Scientist: The target is an XRE-family helix-turn-helix domain from a Microbacterium DNA-binding transcriptional regulator. The site spans several helices and their adjoining loops, and the binder is a nanobody, numbered sequentially rather than by an antibody scheme.

The target sequence is: MWSRLEAQQFGARVRQLRTQSDLTQEQLAQLVGLTQNHVQLLEAGRNSSKADGPASNPRMTTVYRIADAFGLTPHDLLPAGSATPEE

The starting binder is: QVQLVESGGGLVRTGGSLRLSCAASGSILGKYSFKWYRQAPGLQREWIATILSRDYVAYASSVEGRFTGSRENEETVYLYLNNLEPEDTAVYYCEVVVLFSPDSYWGQGTQVTVSS

This is the structural model for those sequences.
């Protein structure tokens, strides 16, 4: 399931890819069709600048664009499942 | 062992062009990106470009519009240097960075000298 933990883990992986590549948040945003503020929030796992605001919830098209830019799959970016389906 | 070899440097006049290449030999496991840097005498090493995939290249503002990076295949990238000026004189390095890993590999560098 997607929670604040998954949002933060996804954001941390995006930040790692960006910094490993020496990209600014603006450069990553331009490459994947986002705004710089959107990238900043995604990396923080947030949907707003407020510290206790809602968690980010990226669209799957966003996940695919970021993965494609780095030659990865969505699986490489998405956090390992923190919940196992019972059924 | 993985080894990166840059080539294509040389002496060129102001306004000239060069093509640098970086070739990885050996096997690099995992996904990786190529980066280009340069270091002029007495200065700190400067990031120039990151070649993420065939369709995605990011540039430092200092070279955008004049330099073009491209990826030939999994193991080889190019950096096209156009409209060269004396301030572009430097040793040009390539680095391979393994994504999600602390591992990276560097080439020995290739000298580019731009005369007036």
């Amino acid at each position: 399931m997607w929670s604040r933990l998954e949002a933060q883990q996804f954001g941390a992986r995006v930040r790692q890819l960006r910094t490993q590549s020496d990209l600014t948040q603006e450069q990553l945003a331009q490459l994947v069709g986002l705004t710089q503020n959107h990238v900043q929030l995604l990396e923080a796992g947030r949907n707003s600048s407020k510290a206790d605001g809602p968690a980010s919830n990226p669209r799957m098209t966003t996940v695919y664009r970021i993965a494609d830019a780095f030659g990865l799959t969505p699986h490489d970016l998405l956090p390992a499942g923190s919940a196992t389906p019972e059924e | 062992q993985v080894q990166l070899v840059e080539s294509g440097g040389g002496l060129v006049r102001t306004g000239g062009s060069l093509r640098l290449s970086c070739a990885a030999s050996g096997s690099i496991l995992g996904k990786y990106s190529f980066k280009w840097y340069r270091q002029a005498p007495g200065l700190q090493r400067e990031w120039i470009a990151t070649i993420l995939s065939r369709d995605y290249v990011a540039y430092a503002s200092s070279v955008e519009g004049r330099f073009t990076g491209s990826r030939e295949n999994e193991e080889t990238v190019y950096l096209y240097l156009n409209n060269l000026e004396p301030e572009d004189t430097a040793v040009y390095y390539c680095e391979v960075v393994v994504l999600f890993s602390p591992d990276s590999y560097w080439g020995q560098g290739t000298q580019v000298t731009v005369s007036s």

Colleague: All structures and outcomes here are computed, not measured. Each design mutates the template, meaning the best binder so far, and is compared with it.

Scientist: With K31P in CDR1, does the binder become less sticky?

Colleague: Yes, it is predicted to be less sticky. Both lysine and proline rest against target L72, so the contacts don't explain the loss. Proline may constrain the loop unfavorably.

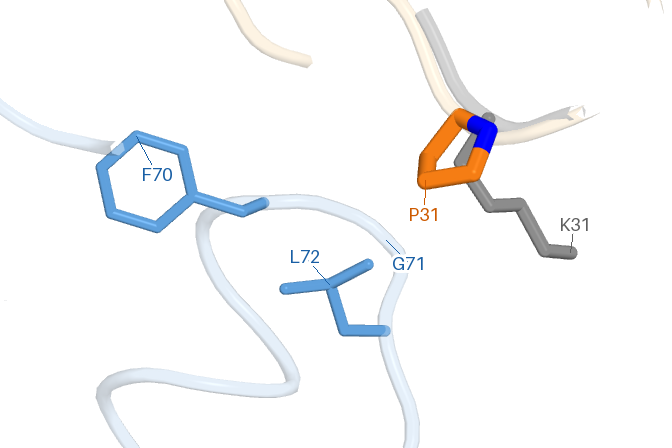
K31P near target F70, G71 and L72, with the old side chain gray, the new one orange and target residues blue. Here and below, any dashes link polar atoms that lie close in one sampled model; only those that persist from model to model count as bonds in the text.

Scientist: Would L99Y in CDR3 be preferred over the template?

Colleague: No, neither is predicted to bind better. Tyrosine keeps leucine's contacts with target L17 and L72 and adds F70. This hydrophobic patch seems to accept a ring without rewarding it, and leucine stays.

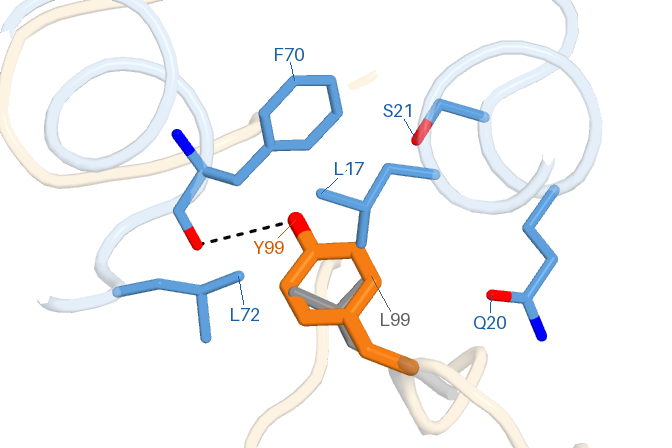
L99Y with target L17, Q20, S21, F70 and L72.

Scientist: Would V98I, next door, make the binder hold more firmly?

Colleague: No, the modelled hold is about as firm as before. Either residue hydrogen-bonds to target Q20 through its backbone, so the extra carbon has little obvious to offer.

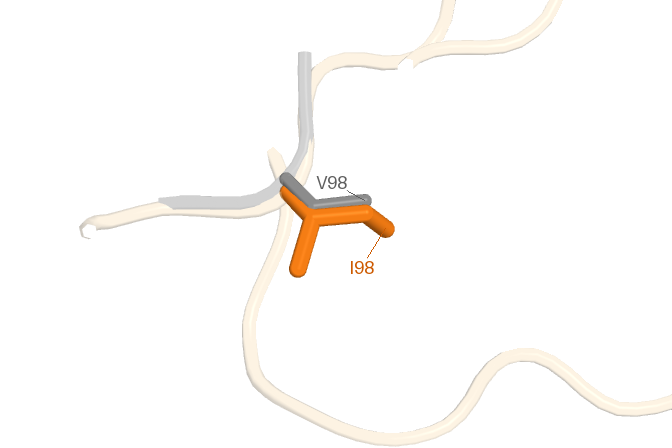
V98I, with no target residue close enough to draw.

Scientist: With T50H and Y56V in CDR2, plus F100Y in CDR3, does it still hold as well?

Colleague: No, it is predicted to hold far less well. In the template, T50 hydrogen-bonds to the backbone of target S21, Y56 lies against target L31, D68 and A69, and F100 covers target R13, Q16, L17 and L72. The mutant has no reliable bound arrangement, so I can't trace the loss to one mutation.

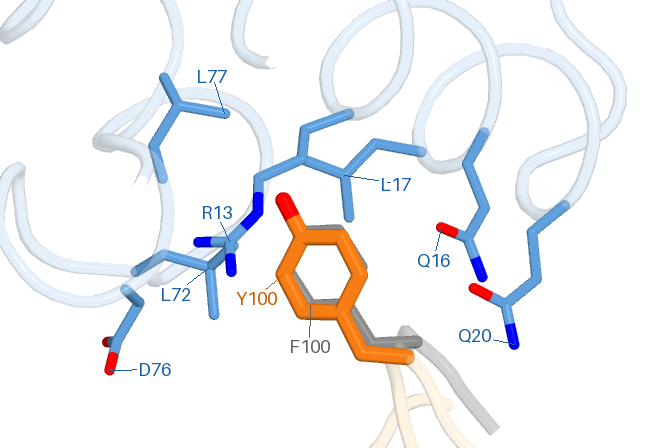
F100Y with target residues including R13, Q16, L17 and L72.

Scientist: Is V97H with F100T, both in CDR3, a downgrade?

Colleague: Yes, a large predicted downgrade. Histidine still meets target Q20, but threonine only grazes it and gives up phenylalanine's broad contact. The backbone bonds from binder positions 98 and 100 to Q20 also go. A small polar residue probably covers this surface poorly, though V97H may contribute.

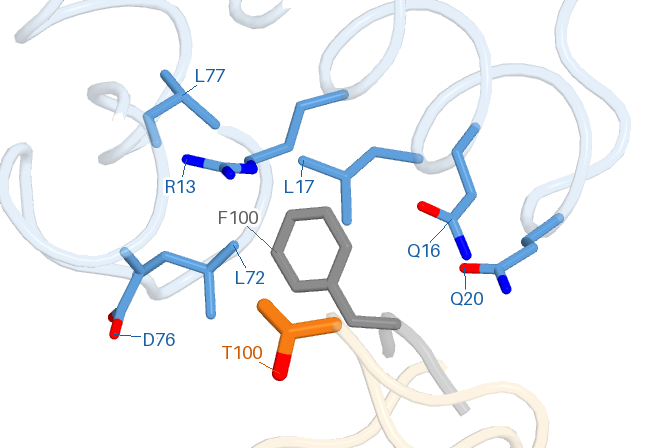
F100T with target residues including R13, Q16, L17 and Q20.

Scientist: Do K31R, S53R and Y59T, across CDR1 and CDR2, make it less sticky?

Colleague: No, it is predicted to be equally sticky. R31 adds a salt bridge to target D76. R53, replacing a serine that hardly touches the target, gains one to D68 and a backbone bond to A69. T59 keeps the backbone bond to target Q27. Exposed charge pairs may barely repay the cost of shedding water. The starting binder remains the template.

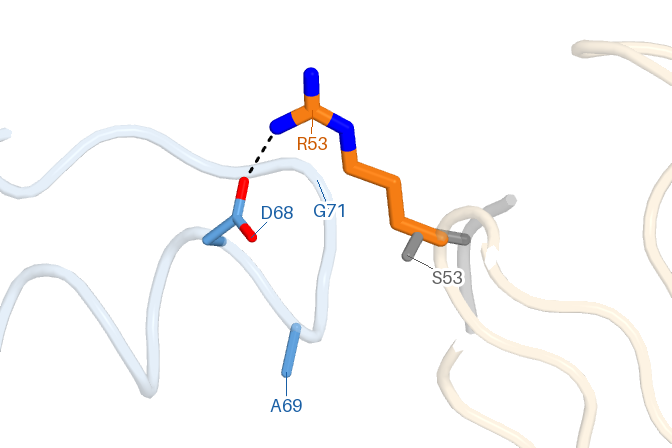
S53R with target D68, A69 and G71.

Scientist: Would L52I in CDR2 be preferred?

Colleague: No, the predictions favor neither. Isoleucine keeps target F70 but trades A69 for S21 and L23, while binder W47 and T50 replace Y37 in bonding to target D22. It looks like an even exchange, and L52 stays.

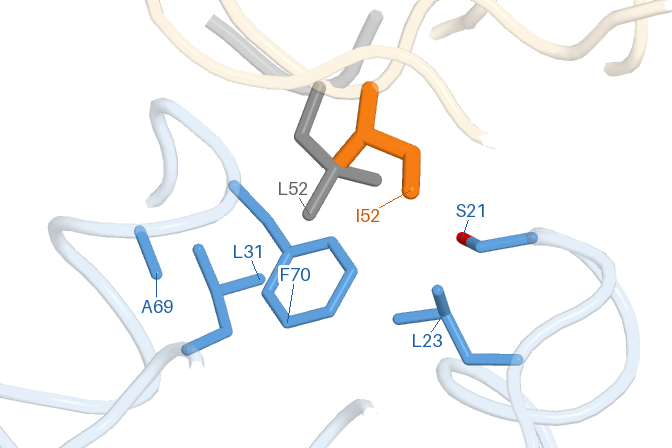
L52I with target S21, L23, L31, A69 and F70.

Scientist: Would F100L with S101K in CDR3 give a firmer hold?

Colleague: Yes, a firmer one is predicted, and this becomes the template. Leucine keeps target R13, Q16 and L17 but releases L72, while binder L99 gains target F70. Both mutated positions keep their backbone bonds to target Q20. Elsewhere, the bonds to target D22 rearrange and binder Y59 loses its bond to Q27. Leucine may let the loop settle better, but its effect can't be separated from lysine's.

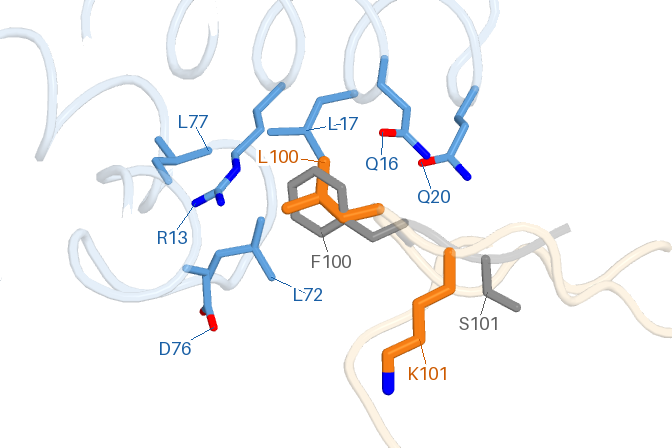
F100L and S101K with target residues including R13, Q16, L17 and Q20.

Scientist: With S33V in CDR1, and R54G and Y56H in CDR2, does it hold as well as before?

Colleague: Yes, and even better in the prediction, so all three carry forward. Valine only brushes target Q20 and S21, histidine keeps tyrosine's contact with target L31, and glycine gives up arginine's salt bridge to D68. Those contacts don't explain the gain, though glycine might ease the CDR2 turn.

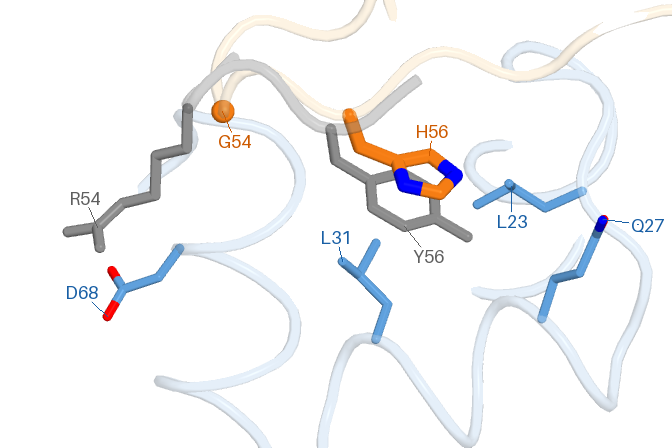
Y56H and R54G with target L23, Q27, L31 and D68.

Scientist: Should A58R in CDR2, together with L100A, count as a downgrade?

Colleague: Yes, a large one as computed. Arginine reaches further than alanine, hydrogen-bonding to target Q27 and the backbone of D22. But A100 loses target Q16 and L17, retaining just R13 and the backbone bond to Q20. As with threonine, I suspect position 100 lacks bulk, although arginine could also be costly.

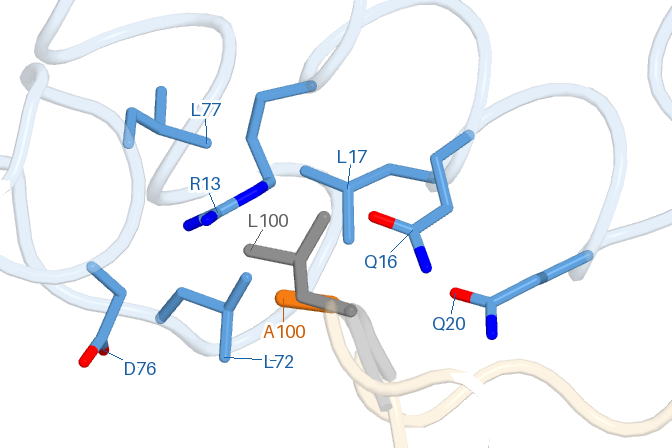
L100A with target residues including R13, Q16, L17 and Q20.

Scientist: Does F34T in CDR1 make it less sticky?

Colleague: No, predicted stickiness is about equal. Neither residue makes a lasting target contact. F34 stays, and this result says little about how well the nanobody would fold without it.

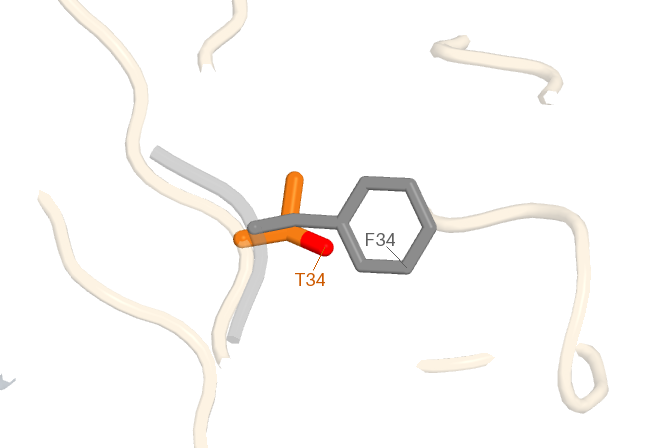
F34T, with no target residue near enough to show.

Scientist: Would T50S be preferred over the template?

Colleague: Yes, it is predicted to bind better and becomes the template. Threonine touches target S21 and bonds to D22, whereas serine bonds to the backbone of S21. Binder Y37 takes back the D22 bond from W47, and binder K35 settles against target Q20 and S21. Removing one methyl group plausibly gives this polar cluster room to fit.

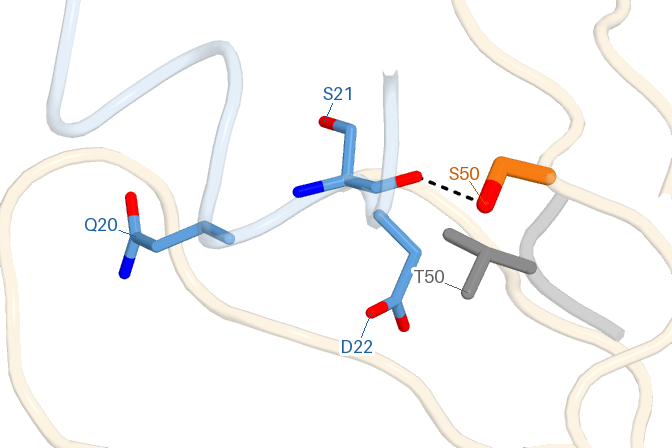
T50S with target Q20, S21 and D22.

Scientist: Would G54K, V98T and L99Y together tighten the hold?

Colleague: No, the modelled hold is much weaker. K54, like glycine, finds no stable contact, and Y99 touches the same target residues as leucine. T98, however, loses the backbone bond to target Q20, and binder S53 loses its bonds to target D68 and A69. Both loops appear disturbed.

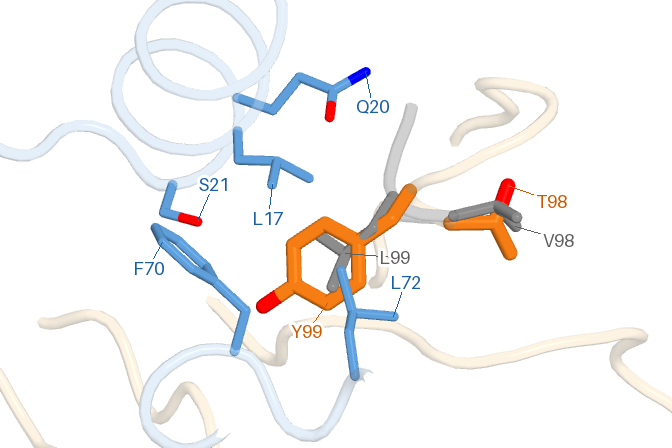
L99Y and V98T with target L17, Q20, S21, F70 and L72.

Scientist: With Y59L, L99T and K101G, does it still hold as well?

Colleague: No, it is expected to hold less well. L59 and G101 keep their backbone bonds to target Q27 and Q20, respectively, but T99 loses target F70. Reduced hydrophobic cover is one possible cause, and a floppier CDR3 from glycine is another.

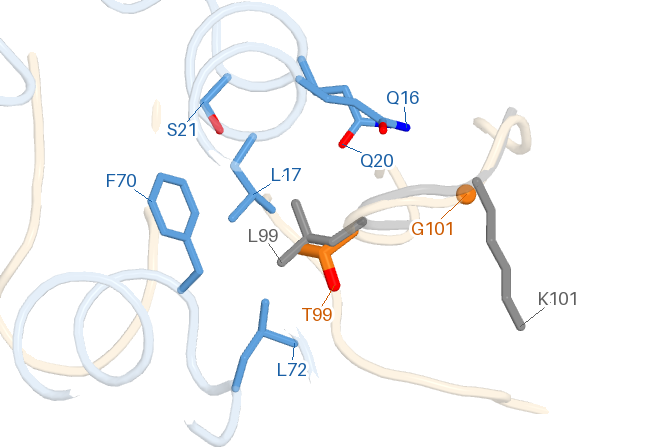
L99T and K101G with target residues including L17, Q20, F70 and L72.

Scientist: Is V98T with L99Y a downgrade when G54 is left alone?

Colleague: Yes, a large predicted downgrade, so G54K isn't needed for the loss. T98 again lacks the backbone bond to target Q20. Y99 shifts from target L72 toward Q20 and bonds to S21, while binder L100 loses target R13. Since isoleucine is tolerated at 98 in the starting binder, a nonpolar side chain there may help position the loop.

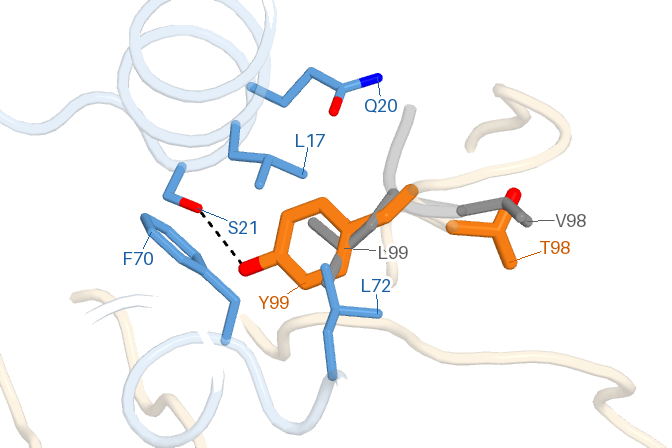
L99Y and V98T beside target L17, Q20, S21, F70 and L72.

Scientist: Does L99Y with P102N, also in CDR3, make it less sticky?

Colleague: Yes, less sticky in the prediction. Y99 makes the same shift, binder K35 loses its packing on target Q20 and S21, and binder Y37 loses its bond to D22. Position 102 has no steady target contact either way. Tyrosine may suit this template less than the starting one, or proline may brace the loop. The milder loss here also casts suspicion on V98T.

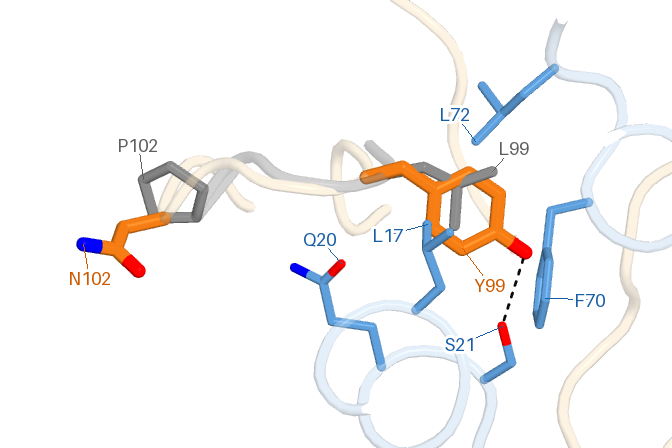
L99Y and P102N with target L17, Q20, S21, F70 and L72.

Scientist: Would K31H, S50M and V57I be preferred?

Colleague: No, the template is predicted to bind far better. H31 keeps target L72 and adds a bond to the backbone of G71, while I57 loses only a faint touch on target L31. Methionine cannot make serine's bond to target S21, and binder K35 and Y37 lose the contacts gained with T50S. Crowding at position 50 is my leading guess, though it isn't isolated.

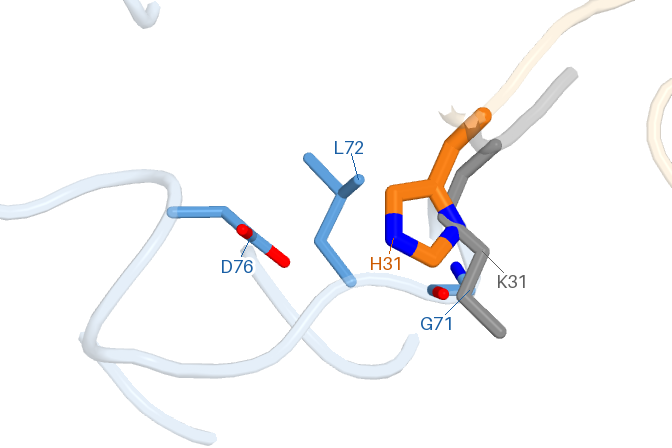
K31H with target G71, L72 and D76.

Scientist: Would S53T in CDR2 with D103E in CDR3 hold more firmly?

Colleague: No, less firmly as modelled. Serine bonds to the backbones of target D68 and A69, while threonine loses both bonds and leans on F70 and G71. Neither acid at 103 steadily touches the target, so I suspect threonine's branching disturbs the fit.

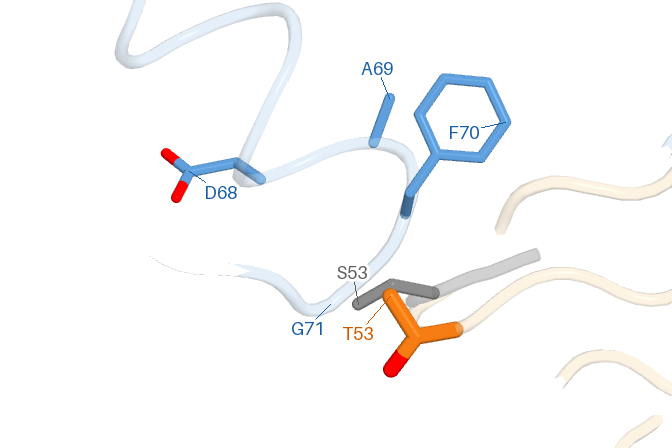
S53T with target D68, A69, F70 and G71.

Scientist: Which design is best overall?

Colleague: The one carrying S33V, T50S, R54G, Y56H, F100L and S101K. It is predicted to bind far better than the start, and its interface is modelled with confidence.

Its sequence is: QVQLVESGGGLVRTGGSLRLSCAASGSILGKYVFKWYRQAPGLQREWIASILSGDHVAYASSVEGRFTGSRENEETVYLYLNNLEPEDTAVYYCEVVVLLKPDSYWGQGTQVTVSS

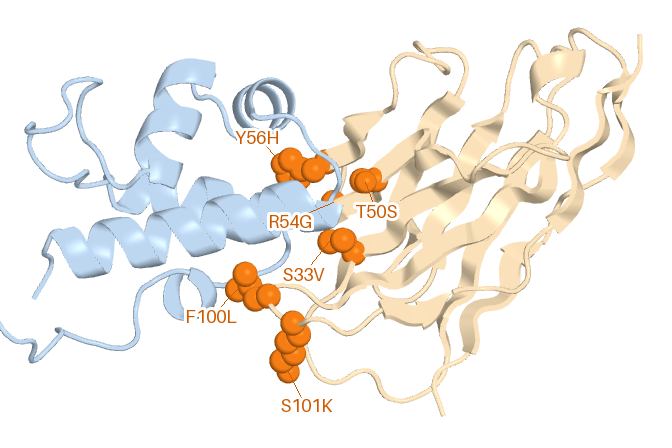
The final complex, with the target pale blue, the binder pale orange and side chains that differ from the start as orange spheres.

Scientist: So what does this target want from a binder?

Colleague: The predictions favor a CDR3 whose backbone bonds to target Q20 from positions 98, 100 and 101, with a nonpolar residue at 98. They favor leucine at 99 against target L17, F70 and L72, and leucine at 100 against target R13, Q16 and L17.

Around target S21 and D22, they favor a small serine at binder position 50, alongside K35's salt bridge and Y37's hydrogen bond. The rest of CDR2 supplies L52 against target F70, S53 bonding to the backbone of D68 and A69, and H56 against target L31.

Avoid proline at 31. With less certainty, because these changes come in combinations, avoid small residues at 100, bulk at 50, and threonine at 53, 98 or 99. Extra salt bridges at the rim bring no evident predicted gain.